# Tuning a nanobody against a polysaccharide biosynthesis domain

The target is a polysaccharide biosynthesis domain-containing protein, and the sequence used here may represent just one domain of it. The site lies along a helix that mixes nonpolar side chains with glutamates, and extends onto neighboring strands and an acidic loop.

Target sequence: MSISDELGASELIAGGSVLSRPAEEFENDQTVEAMWAMKAFEHAEVYFNILCSVDPKILRLTPHDDSIYKTFREQFPELKIENIDEDEMKSKEGKDKWRPFCEQFKDVVEDYSFGTLLRIDSTGDYSEKNSTLVPRIQFYAIELARNREGYNDVVRSKYKPSKASS

Starting nanobody (VHH): DVQLVESGGGLVQAGGSLGLSCAASGTLSSLYIMGWYRQAPGKQREMVATSITSRITVYADSAKGRFTISRDNAKNTVYLQMNSLKPEDTAVYYCNYRSFGYGTPRQNYWGQGTQVTVSS

Predicted starting complex, target first:
Amino acid sequence: MSISDELGASELIAGGSVLSRPAEEFENDQTVEAMWAMKAFEHAEVYFNILCSVDPKILRLTPHDDSIYKTFREQFPELKIENIDEDEMKSKEGKDKWRPFCEQFKDVVEDYSFGTLLRIDSTGDYSEKNSTLVPRIQFYAIELARNREGYNDVVRSKYKPSKASS
Amino acid sequence: DVQLVESGGGLVQAGGSLGLSCAASGTLSSLYIMGWYRQAPGKQREMVATSITSRITVYADSAKGRFTISRDNAKNTVYLQMNSLKPEDTAVYYCNYRSFGYGTPRQNYWGQGTQVTVSS
Repeated sequence: MSISDELGASELIAGGSVLSRPAEEFENDQTVEAMWAMKAFEHAEVYFNILCSVDPKILRLTPHDDSIYKTFREQFPELKIENIDEDEMKSKEGKDKWRPFCEQFKDVVEDYSFGTLLRIDSTGDYSEKNSTLVPRIQFYAIELARNREGYNDVVRSKYKPSKASS
Repeated sequence: DVQLVESGGGLVQAGGSLGLSCAASGTLSSLYIMGWYRQAPGKQREMVATSITSRITVYADSAKGRFTISRDNAKNTVYLQMNSLKPEDTAVYYCNYRSFGYGTPRQNYWGQGTQVTVSS
């Protein structure tokens, strides 16, 4: 199954626009699908290292963070984000609720549809059981809320990188 | 630090099937990608299928519907079941392992490759 088939809420544009953008960013060695898989993995690595290093309340993820967070909590005022109910989120009902939110940002957030790894439990790391794939805009909404509402605060103390020696 | 052991290549007639396996051993991260790439003579290496986790997989268009990647985390082994093989699937198939790089250096290992030959 391609990364585009797993995103659910807003289909990746399976077609020309995806090919033109990712191909220009990579050094011409892989299929578009390989680039998406590696990009999602590398993005998660970079993001988690940032969470380990800085106060999440000061993080900016996009130029549109305030709009994304405000709209998210207006549309999902009671959604619990400390631990994501993955089955509910990926259900038909869940996808139907998220689709209008994601579509609002289609022409606003440049990478809104990129496949992105999201931690299910905000107190954990990106492990096999704690990772799920979502559209980038959905990741932004949830992680901005986690950052601003204090759910990511524990990561820095819990997962401080060990010193480089072996 | 990570060793990859590939098996399963060979010669098969068009329309046939082959299974490849690749076991990773050594010091593995809590999250790592394993996948299969291939390289035909005179062509660039291309992704065939990638397992980001056991539940999150990615396929090249040329592999969809014919190939299935699966992963046994207890054995740290990735499998590629290749069905309905075509002569254009002839290539050296390489296993790849990549790890998260926090707390340790990033790791990116390639297997030595196994030849798959599909006769018409």

All structures and binding effects described here come from computation, and none is a laboratory measurement. Residues are numbered sequentially along each chain, not by an antibody scheme.

At the start, the nanobody's CDR1 sits between target Phe41 and the loop running from Asp125 to Glu128. CDR2 spans target Ala37, Leu117 and Glu128, while CDR3 follows the helix from Met38 to Asn49. Each trial mutates the current lead, meaning the best design so far, and is compared with it.

## Trial 1: Arginine 98 to methionine

Arg98, in the nanobody's CDR3, rests against target Met38 and forms a salt bridge with Glu42. With methionine in its place, predicted affinity is essentially unchanged, and the starting design remains the current lead.

Met98 gives up the salt bridge, keeps target Met38 and reaches Phe41. The added nonpolar contact may roughly repay the lost charge pair, which suggests that this particular bridge is dispensable.

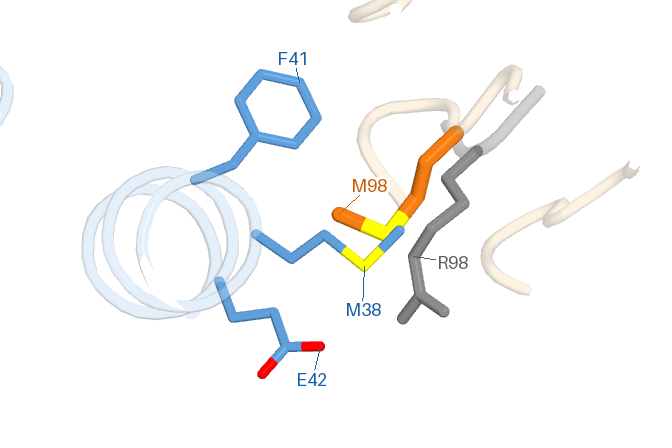
Arginine 98 to methionine beside target Met38, Phe41 and Glu42, with the old side chain gray, the new one orange and target residues blue. Dashes in these pictures mark polar contacts in a single prediction; the discussion ignores those that don't recur across predictions.

## Trial 2: Threonine 53 to arginine and tyrosine 59 to arginine

Both mutations fall in CDR2, where Thr53 lies against target Glu128 and Tyr59 only grazes target Glu33. The double mutant is a far poorer predicted binder and is set aside.

No reliable binding pose emerges, so there are no new contacts to inspect. Arginines near glutamates look attractive on paper, but a long charged side chain also needs room and a suitable approach angle. Either mutation, or both, could be responsible.

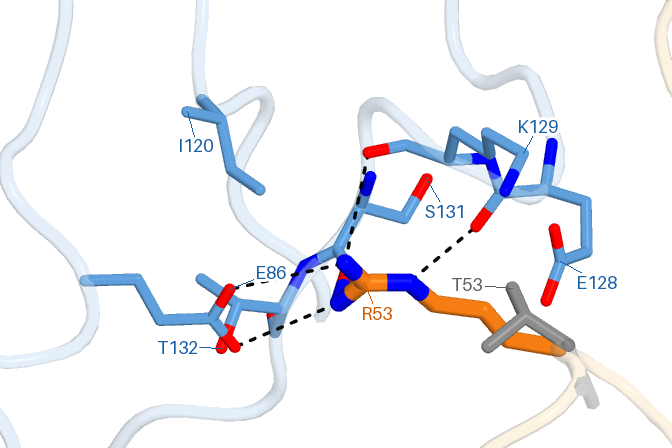
Threonine 53 to arginine, with target residues including Glu86, Glu128, Lys129 and Ser131.

## Trial 3: Phenylalanine 100 to methionine

Phe100 of CDR3 sits among target Phe41, Ala44, Glu45 and Tyr126, where the helix meets the loop. Methionine here increases predicted affinity, and this variant becomes the current lead.

Met100 touches the same target residues. Nearby, the nanobody's Tyr102 now lies against target Asp125 and hydrogen bonds to both that residue and the backbone of Tyr126. A flexible, unbranched side chain probably fills this hollow more comfortably than a rigid ring, letting the rest of CDR3 settle against the target loop.

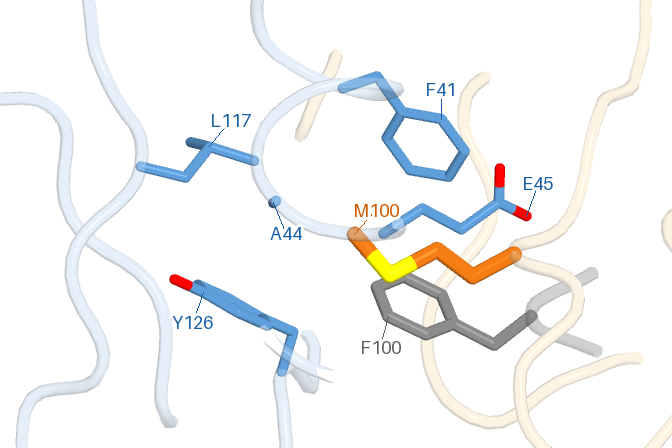
Phenylalanine 100 to methionine among target Phe41, Ala44, Glu45, Leu117 and Tyr126.

## Trial 4: Arginine 106 to asparagine

Further along CDR3, Arg106 makes a salt bridge with target Glu45. The asparagine variant is expected to be a weaker binder, so arginine stays.

Asn106 still hydrogen bonds to target Glu45, but a neutral amide lacks the electrostatic attraction of a guanidinium group. On this acidic stretch of helix, the charge and reach of arginine seem to matter beyond the hydrogen bond itself.

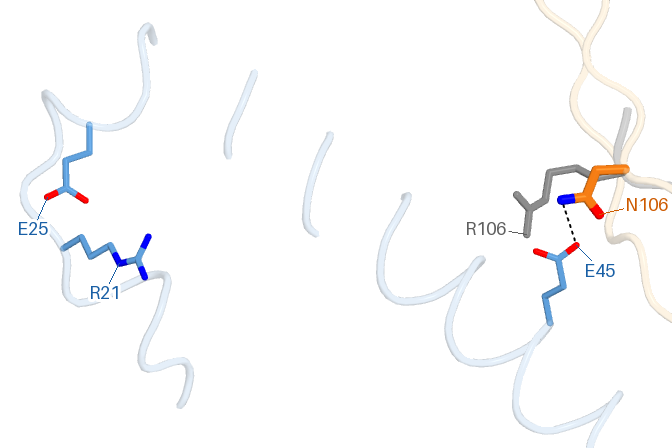
Arginine 106 to asparagine, shown with target Arg21, Glu25 and Glu45.

## Trial 5: Threonine 53 to asparagine and arginine 55 to glutamate

In CDR2, Thr53 contacts target Glu128, while Arg55 pairs with target Glu86 and hydrogen bonds to the backbone of Ser131. Predicted affinity decreases sharply when both are replaced, and the current lead is kept.

The nanobody shifts on the target. Asn53 maintains the contact with Glu128, but Glu55 places a negative charge near target Glu86, turning attraction into repulsion. That reversal is the likelier culprit, although the mutations are not tested separately.

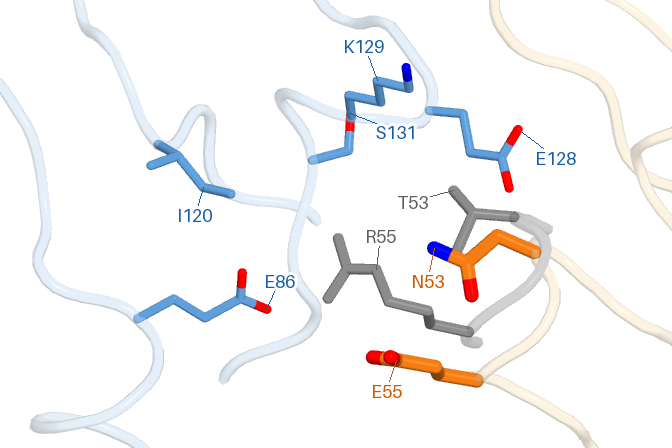
Arginine 55 to glutamate and threonine 53 to asparagine, near target Glu86, Glu128 and Ser131.

## Trial 6: Leucine 31 to glutamine

Leu31 of CDR1 nestles against target Phe41, Tyr126 and Ser127. Glutamine makes the design far inferior by the score, and it is not carried forward.

The variant cannot be placed on the target with confidence. Glutamine is close to leucine in size, so polarity is the natural suspect: an amide tucked between aromatic rings would shed its water and find few hydrogen-bond partners in return.

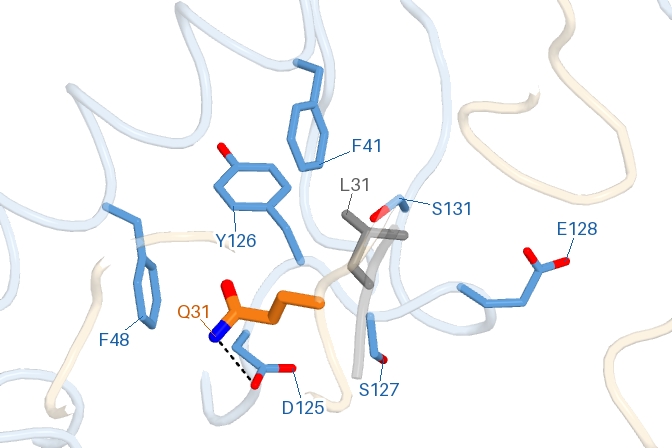
Leucine 31 to glutamine, with target residues including Phe41, Tyr126, Ser127 and Glu128.

## Trial 7: Tyrosine 102 to proline

Tyr102 of CDR3 lies against target Phe48 and Asp125, with hydrogen bonds to Asp125 and the backbone of Tyr126. The proline variant is expected to be a much weaker binder and is dropped.

Its pose is too uncertain to interpret. Proline has no side-chain donor and little reach, and it restricts the backbone. It plausibly both breaks the link to the target loop and distorts CDR3.

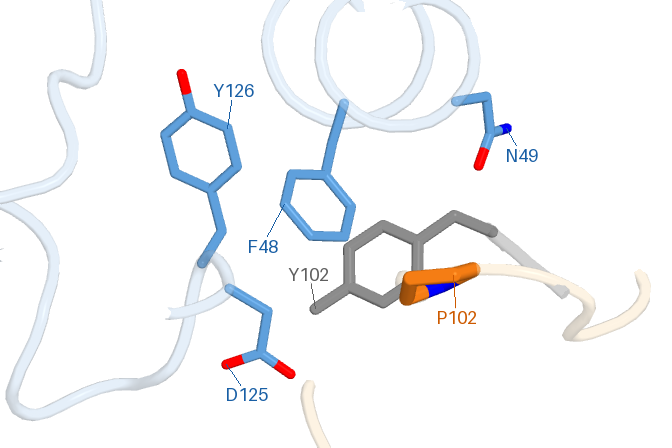
Tyrosine 102 to proline beside target Phe48, Asn49, Asp125 and Tyr126.

## Trial 8: Serine 99 to glycine and tyrosine 102 to glutamine

Ser99 of CDR3 makes only glancing contact with target Phe41 and Glu45, while Tyr102 bridges target Phe48, Asp125 and Tyr126. Together, these mutations give a better predicted binder, and both enter the current lead.

Gly99 remains marginal to the interface. Gln102 loses the hydrogen bond to target Asp125 but keeps the one to the Tyr126 backbone, and fits against Phe48, Asp125 and Tyr126. The pose also moves: the nanobody's Ile52 gains target Ala34 and Met38, while its Arg55 loses the bridge to Glu86.

Glutamine may supply the useful hydrogen bond with less bulk, and glycine may let the loop relax, but the credit cannot be divided between them. An aromatic ring is evidently not required at 102 in this combination.

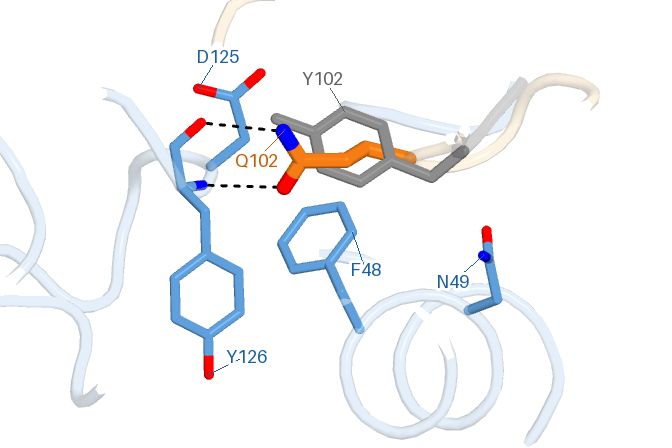
Tyrosine 102 to glutamine beside target Phe48, Asn49, Asp125 and Tyr126.

## Trial 9: Leucine 31 to aspartate

In the current lead, Leu31 touches target Phe41, Tyr126, Ser127 and Glu128. Aspartate brings a large decrease in predicted affinity, so leucine is retained.

No dependable pose is found. A carboxylate is costly to bury against aromatic rings, and this one would also sit near target Glu128. Since neutral glutamine fares badly too, loss of hydrophobic character is probably the shared problem, with repulsion an extra burden.

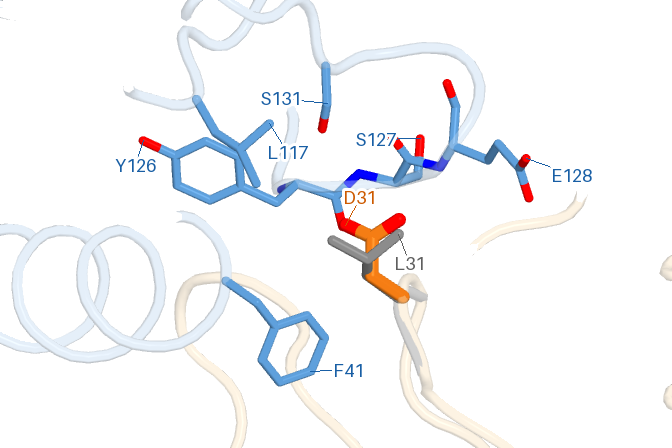
Leucine 31 to aspartate, with the variant laid onto the earlier design's pose near target Phe41, Tyr126, Ser127 and Glu128.

## Trial 10: Glycine 103 to lysine

Gly103 of CDR3 hydrogen bonds through its backbone to target Asn49. The lysine variant is inferior by the score and is not adopted.

That backbone bond disappears, and Lys103 merely brushes target Tyr159. The pose shifts, restoring the bridge from the nanobody's Arg55 to target Glu86 but pulling its Ile56 away from Glu33 and Ala37. Glycine probably permits a close backbone approach to Asn49, and the lysine side chain offers little in exchange.

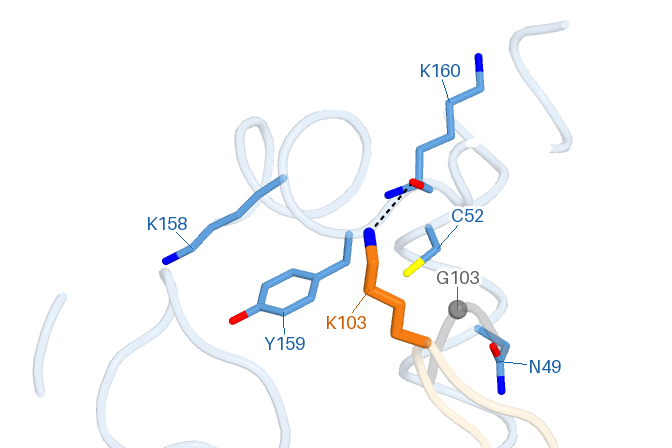
Glycine 103 to lysine, shown with target Asn49, Cys52 and the segment from Lys158 to Lys160.

## Trial 11: Valine 58 to serine

Val58, in CDR2, makes a nonpolar contact with target Ala34. With serine, the design is expected to be a stronger binder, and it takes over as the current lead.

Ser58 hydrogen bonds to the backbone of target Ala34 and to Trp36, against which it also rests. The nanobody reseats, bringing its Ile33 onto target Ala37, Met47 onto Ala34 and Ile52 onto Phe41, although Ile52 leaves Ala34 and Met38. A small hydroxyl seems to suit this spot because it can approach the helix closely and satisfy polar groups that valine cannot.

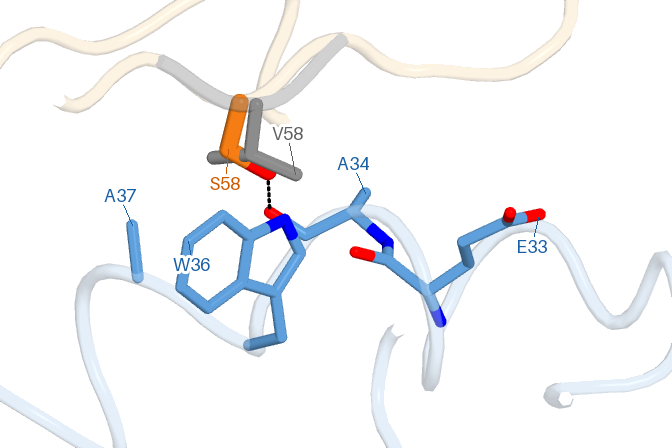
Valine 58 to serine near target Glu33, Ala34, Trp36 and Ala37, with the old binder laid onto the new pose.

## Trial 12: Leucine 31 to isoleucine

In the new pose, Leu31 still contacts target Phe41, Tyr126 and Ser127. Exchanging it for its isomer decreases predicted affinity, and the current lead stands.

Ile31 touches the same residues. Elsewhere, the nanobody's Ser30 gains a backbone hydrogen bond with target Glu128, and its Arg98 loses contact with Phe41. These changes do not clearly explain the result, though branching nearer the backbone may fit the pocket less well.

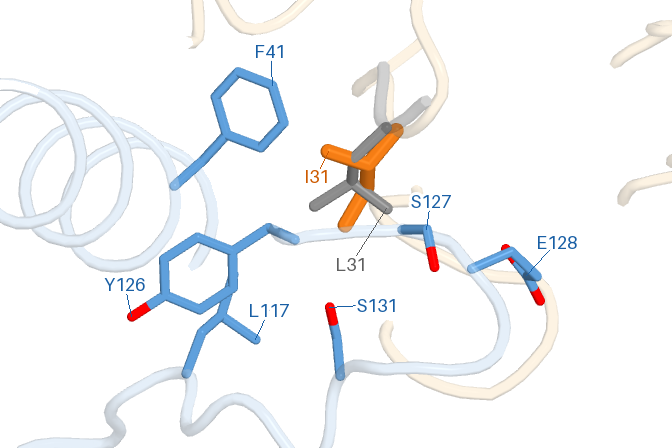
Leucine 31 to isoleucine, with target residues including Phe41, Leu117, Tyr126 and Ser127.

## Trial 13: Serine 30 to tryptophan

Ser30 of CDR1 hydrogen bonds to target Asp125 and lies against Ser127. Tryptophan yields a much poorer predicted binder, which is discarded.

The modelling settles on no convincing pose. The likely difficulty is that a large indole replaces a small hydroxyl right against the target loop, crowding it and removing the serine's bond to Asp125.

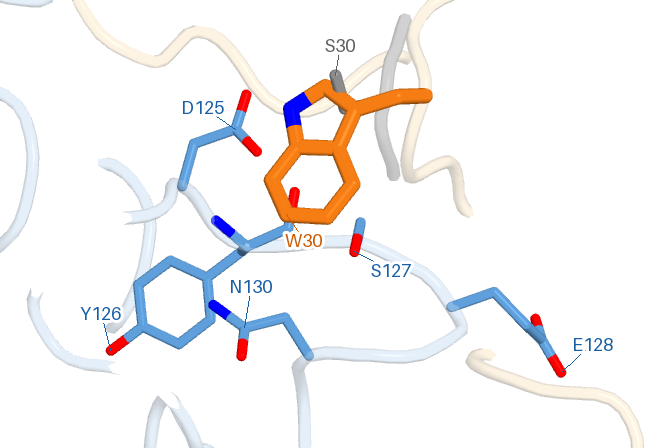
Serine 30 to tryptophan, with the variant laid onto the earlier design's pose beside target Asp125, Tyr126, Ser127, Glu128 and Asn130.

## Trial 14: Leucine 31 to tyrosine

This mutation puts an aromatic ring where Leu31 meets target Phe41, Tyr126 and Ser127. The variant is expected to be a weaker binder, and leucine again stays.

Tyr31 keeps those partners and extends to target Leu117. However, the nanobody's Ile33 loses target Ala37, its Ile52 loses Phe41, and its Arg55 loses a salt bridge to Glu86 that the current lead has regained. The larger ring may prop the interface apart. Across the variants at 31, the pocket appears to need nonpolar character first and leucine's shape second.

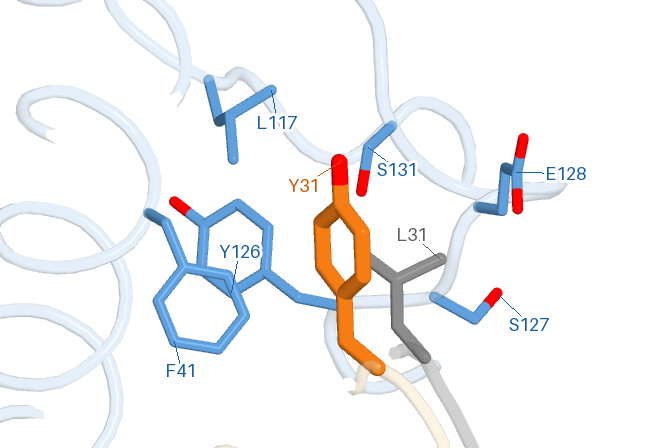
Leucine 31 to tyrosine, with target residues including Phe41, Leu117, Tyr126 and Ser127.

## Trial 15: Methionine 100 to serine

Met100 occupies the hollow formed by target Phe41, Ala44, Glu45 and Tyr126. Shortening it to serine gives a design that is inferior by the score, so methionine is kept.

Ser100 reaches only target Phe41. The nanobody's Arg98 loses the salt bridge it now makes with Glu45, and its Gln102 parts from Asp125. A new bridge from framework Arg71 to target Glu128 apparently does not compensate. Considered alongside phenylalanine, this suggests the hollow needs filling, preferably by a pliable hydrophobic side chain.

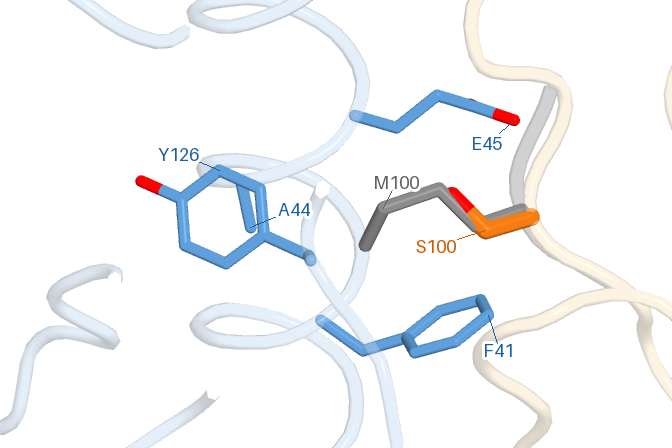
Methionine 100 to serine among target Phe41, Ala44, Glu45 and Tyr126.

## Trial 16: Isoleucine 52 to serine

Ile52 of CDR2 covers a nonpolar patch made of target Ala37, Phe41 and Leu117. With serine there, predicted affinity decreases greatly, and the mutation is rejected.

No trustworthy pose remains. Serine presumably leaves a gap over the patch and introduces a hydroxyl with no good partner. The contrast with position 58 is useful, since there the same small residue finds polar groups to bond with.

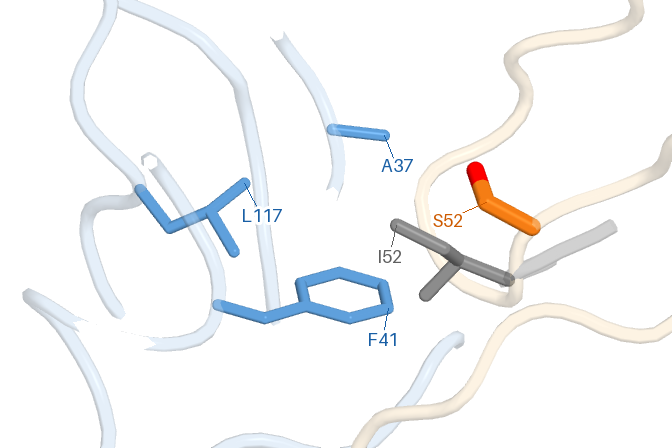
Isoleucine 52 to serine, facing target Ala37, Phe41 and Leu117.

## Trial 17: Glycine 101 to serine and arginine 106 to tryptophan

In CDR3, the Gly101 backbone hydrogen bonds to target Glu45 and Asn49. Arg106 lies along target Glu45, forms a salt bridge with it, and hydrogen bonds to Ser2 and Ser4. The double mutant is a far poorer predicted binder, leaving the current lead in place.

The pose shifts, Ser101 hardly reaches target Glu45, and Trp106 moves onto Met38 and Phe41. The nanobody's Ser30 also loses its bond to Asp125, and its Ile33 leaves Met38. New hydrophobic contact seems a poor trade for the polar network around Glu45. Losing Arg106 is unfavorable in trial 4 as well, but the share due to each mutation here is unknown.

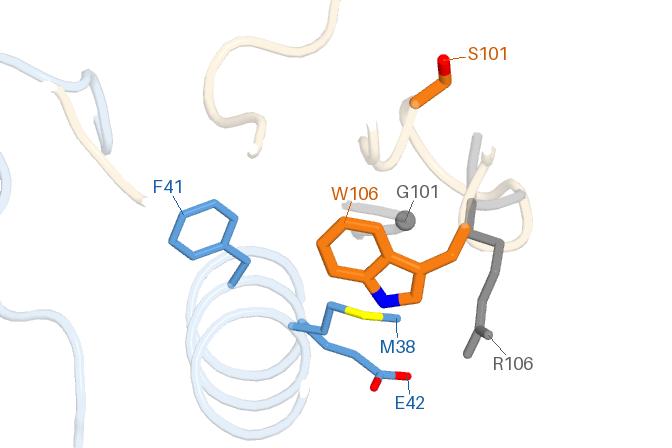
Arginine 106 to tryptophan and glycine 101 to serine near target Met38, Phe41 and Glu42, with the old binder laid onto the new pose.

## The resulting design

The best design overall comes from trial 11. It carries valine 58 to serine, serine 99 to glycine, phenylalanine 100 to methionine and tyrosine 102 to glutamine. It is a far better predicted binder than the starting nanobody, and its interface is modelled with confidence.

Final sequence: DVQLVESGGGLVQAGGSLGLSCAASGTLSSLYIMGWYRQAPGKQREMVATSITSRITSYADSAKGRFTISRDNAKNTVYLQMNSLKPEDTAVYYCNYRGMGQGTPRQNYWGQGTQVTVSS

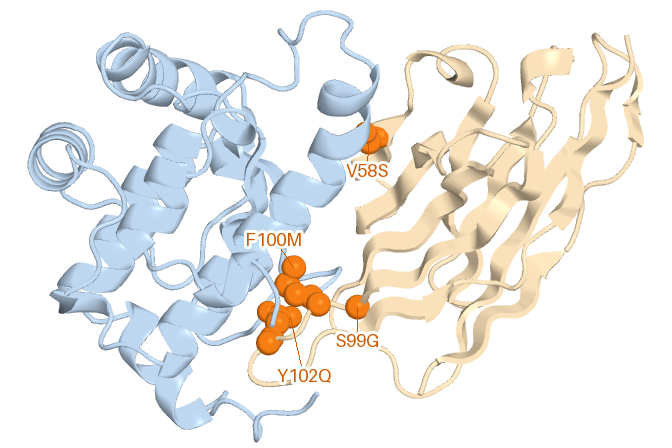
The whole final complex, with the target pale blue, the nanobody pale orange and the side chains that differ from the start as orange spheres.

## What this target wants from a binder

The predictions favor a closely fitted aliphatic core around target Phe41. The nanobody supplies it with Leu31 against Tyr126, Ile52 over Ala37 and Leu117, and flexible Met100 beside Ala44. Its Ile33 also contributes contacts, though it is never varied.

Around that core, they favor compact polar groups with definite partners: nanobody Ser30 at target Asp125, Ser58 at Ala34 and Trp36, and Gln102, introduced together with Gly99, at the Tyr126 backbone. Glycines at 101 and 103 bring the CDR3 backbone to target Asn49, with Gly101 also bonding to Glu45, although only 103 is tested alone. Positive charge is preferred at 106, facing target Glu45, and probably at 55, facing Glu86. Position 98 accepts arginine or methionine in the starting design.

The predictions argue against polar residues in the core, extra bulk at 30, 31 or 103, proline at 102 and, less certainly, negative charge near target Glu86. Even on this acidic surface, adding arginines is not automatically helpful, as the pair at 53 and 59 shows. The favored side chains are those that fit their own patch while leaving neighboring contacts well seated.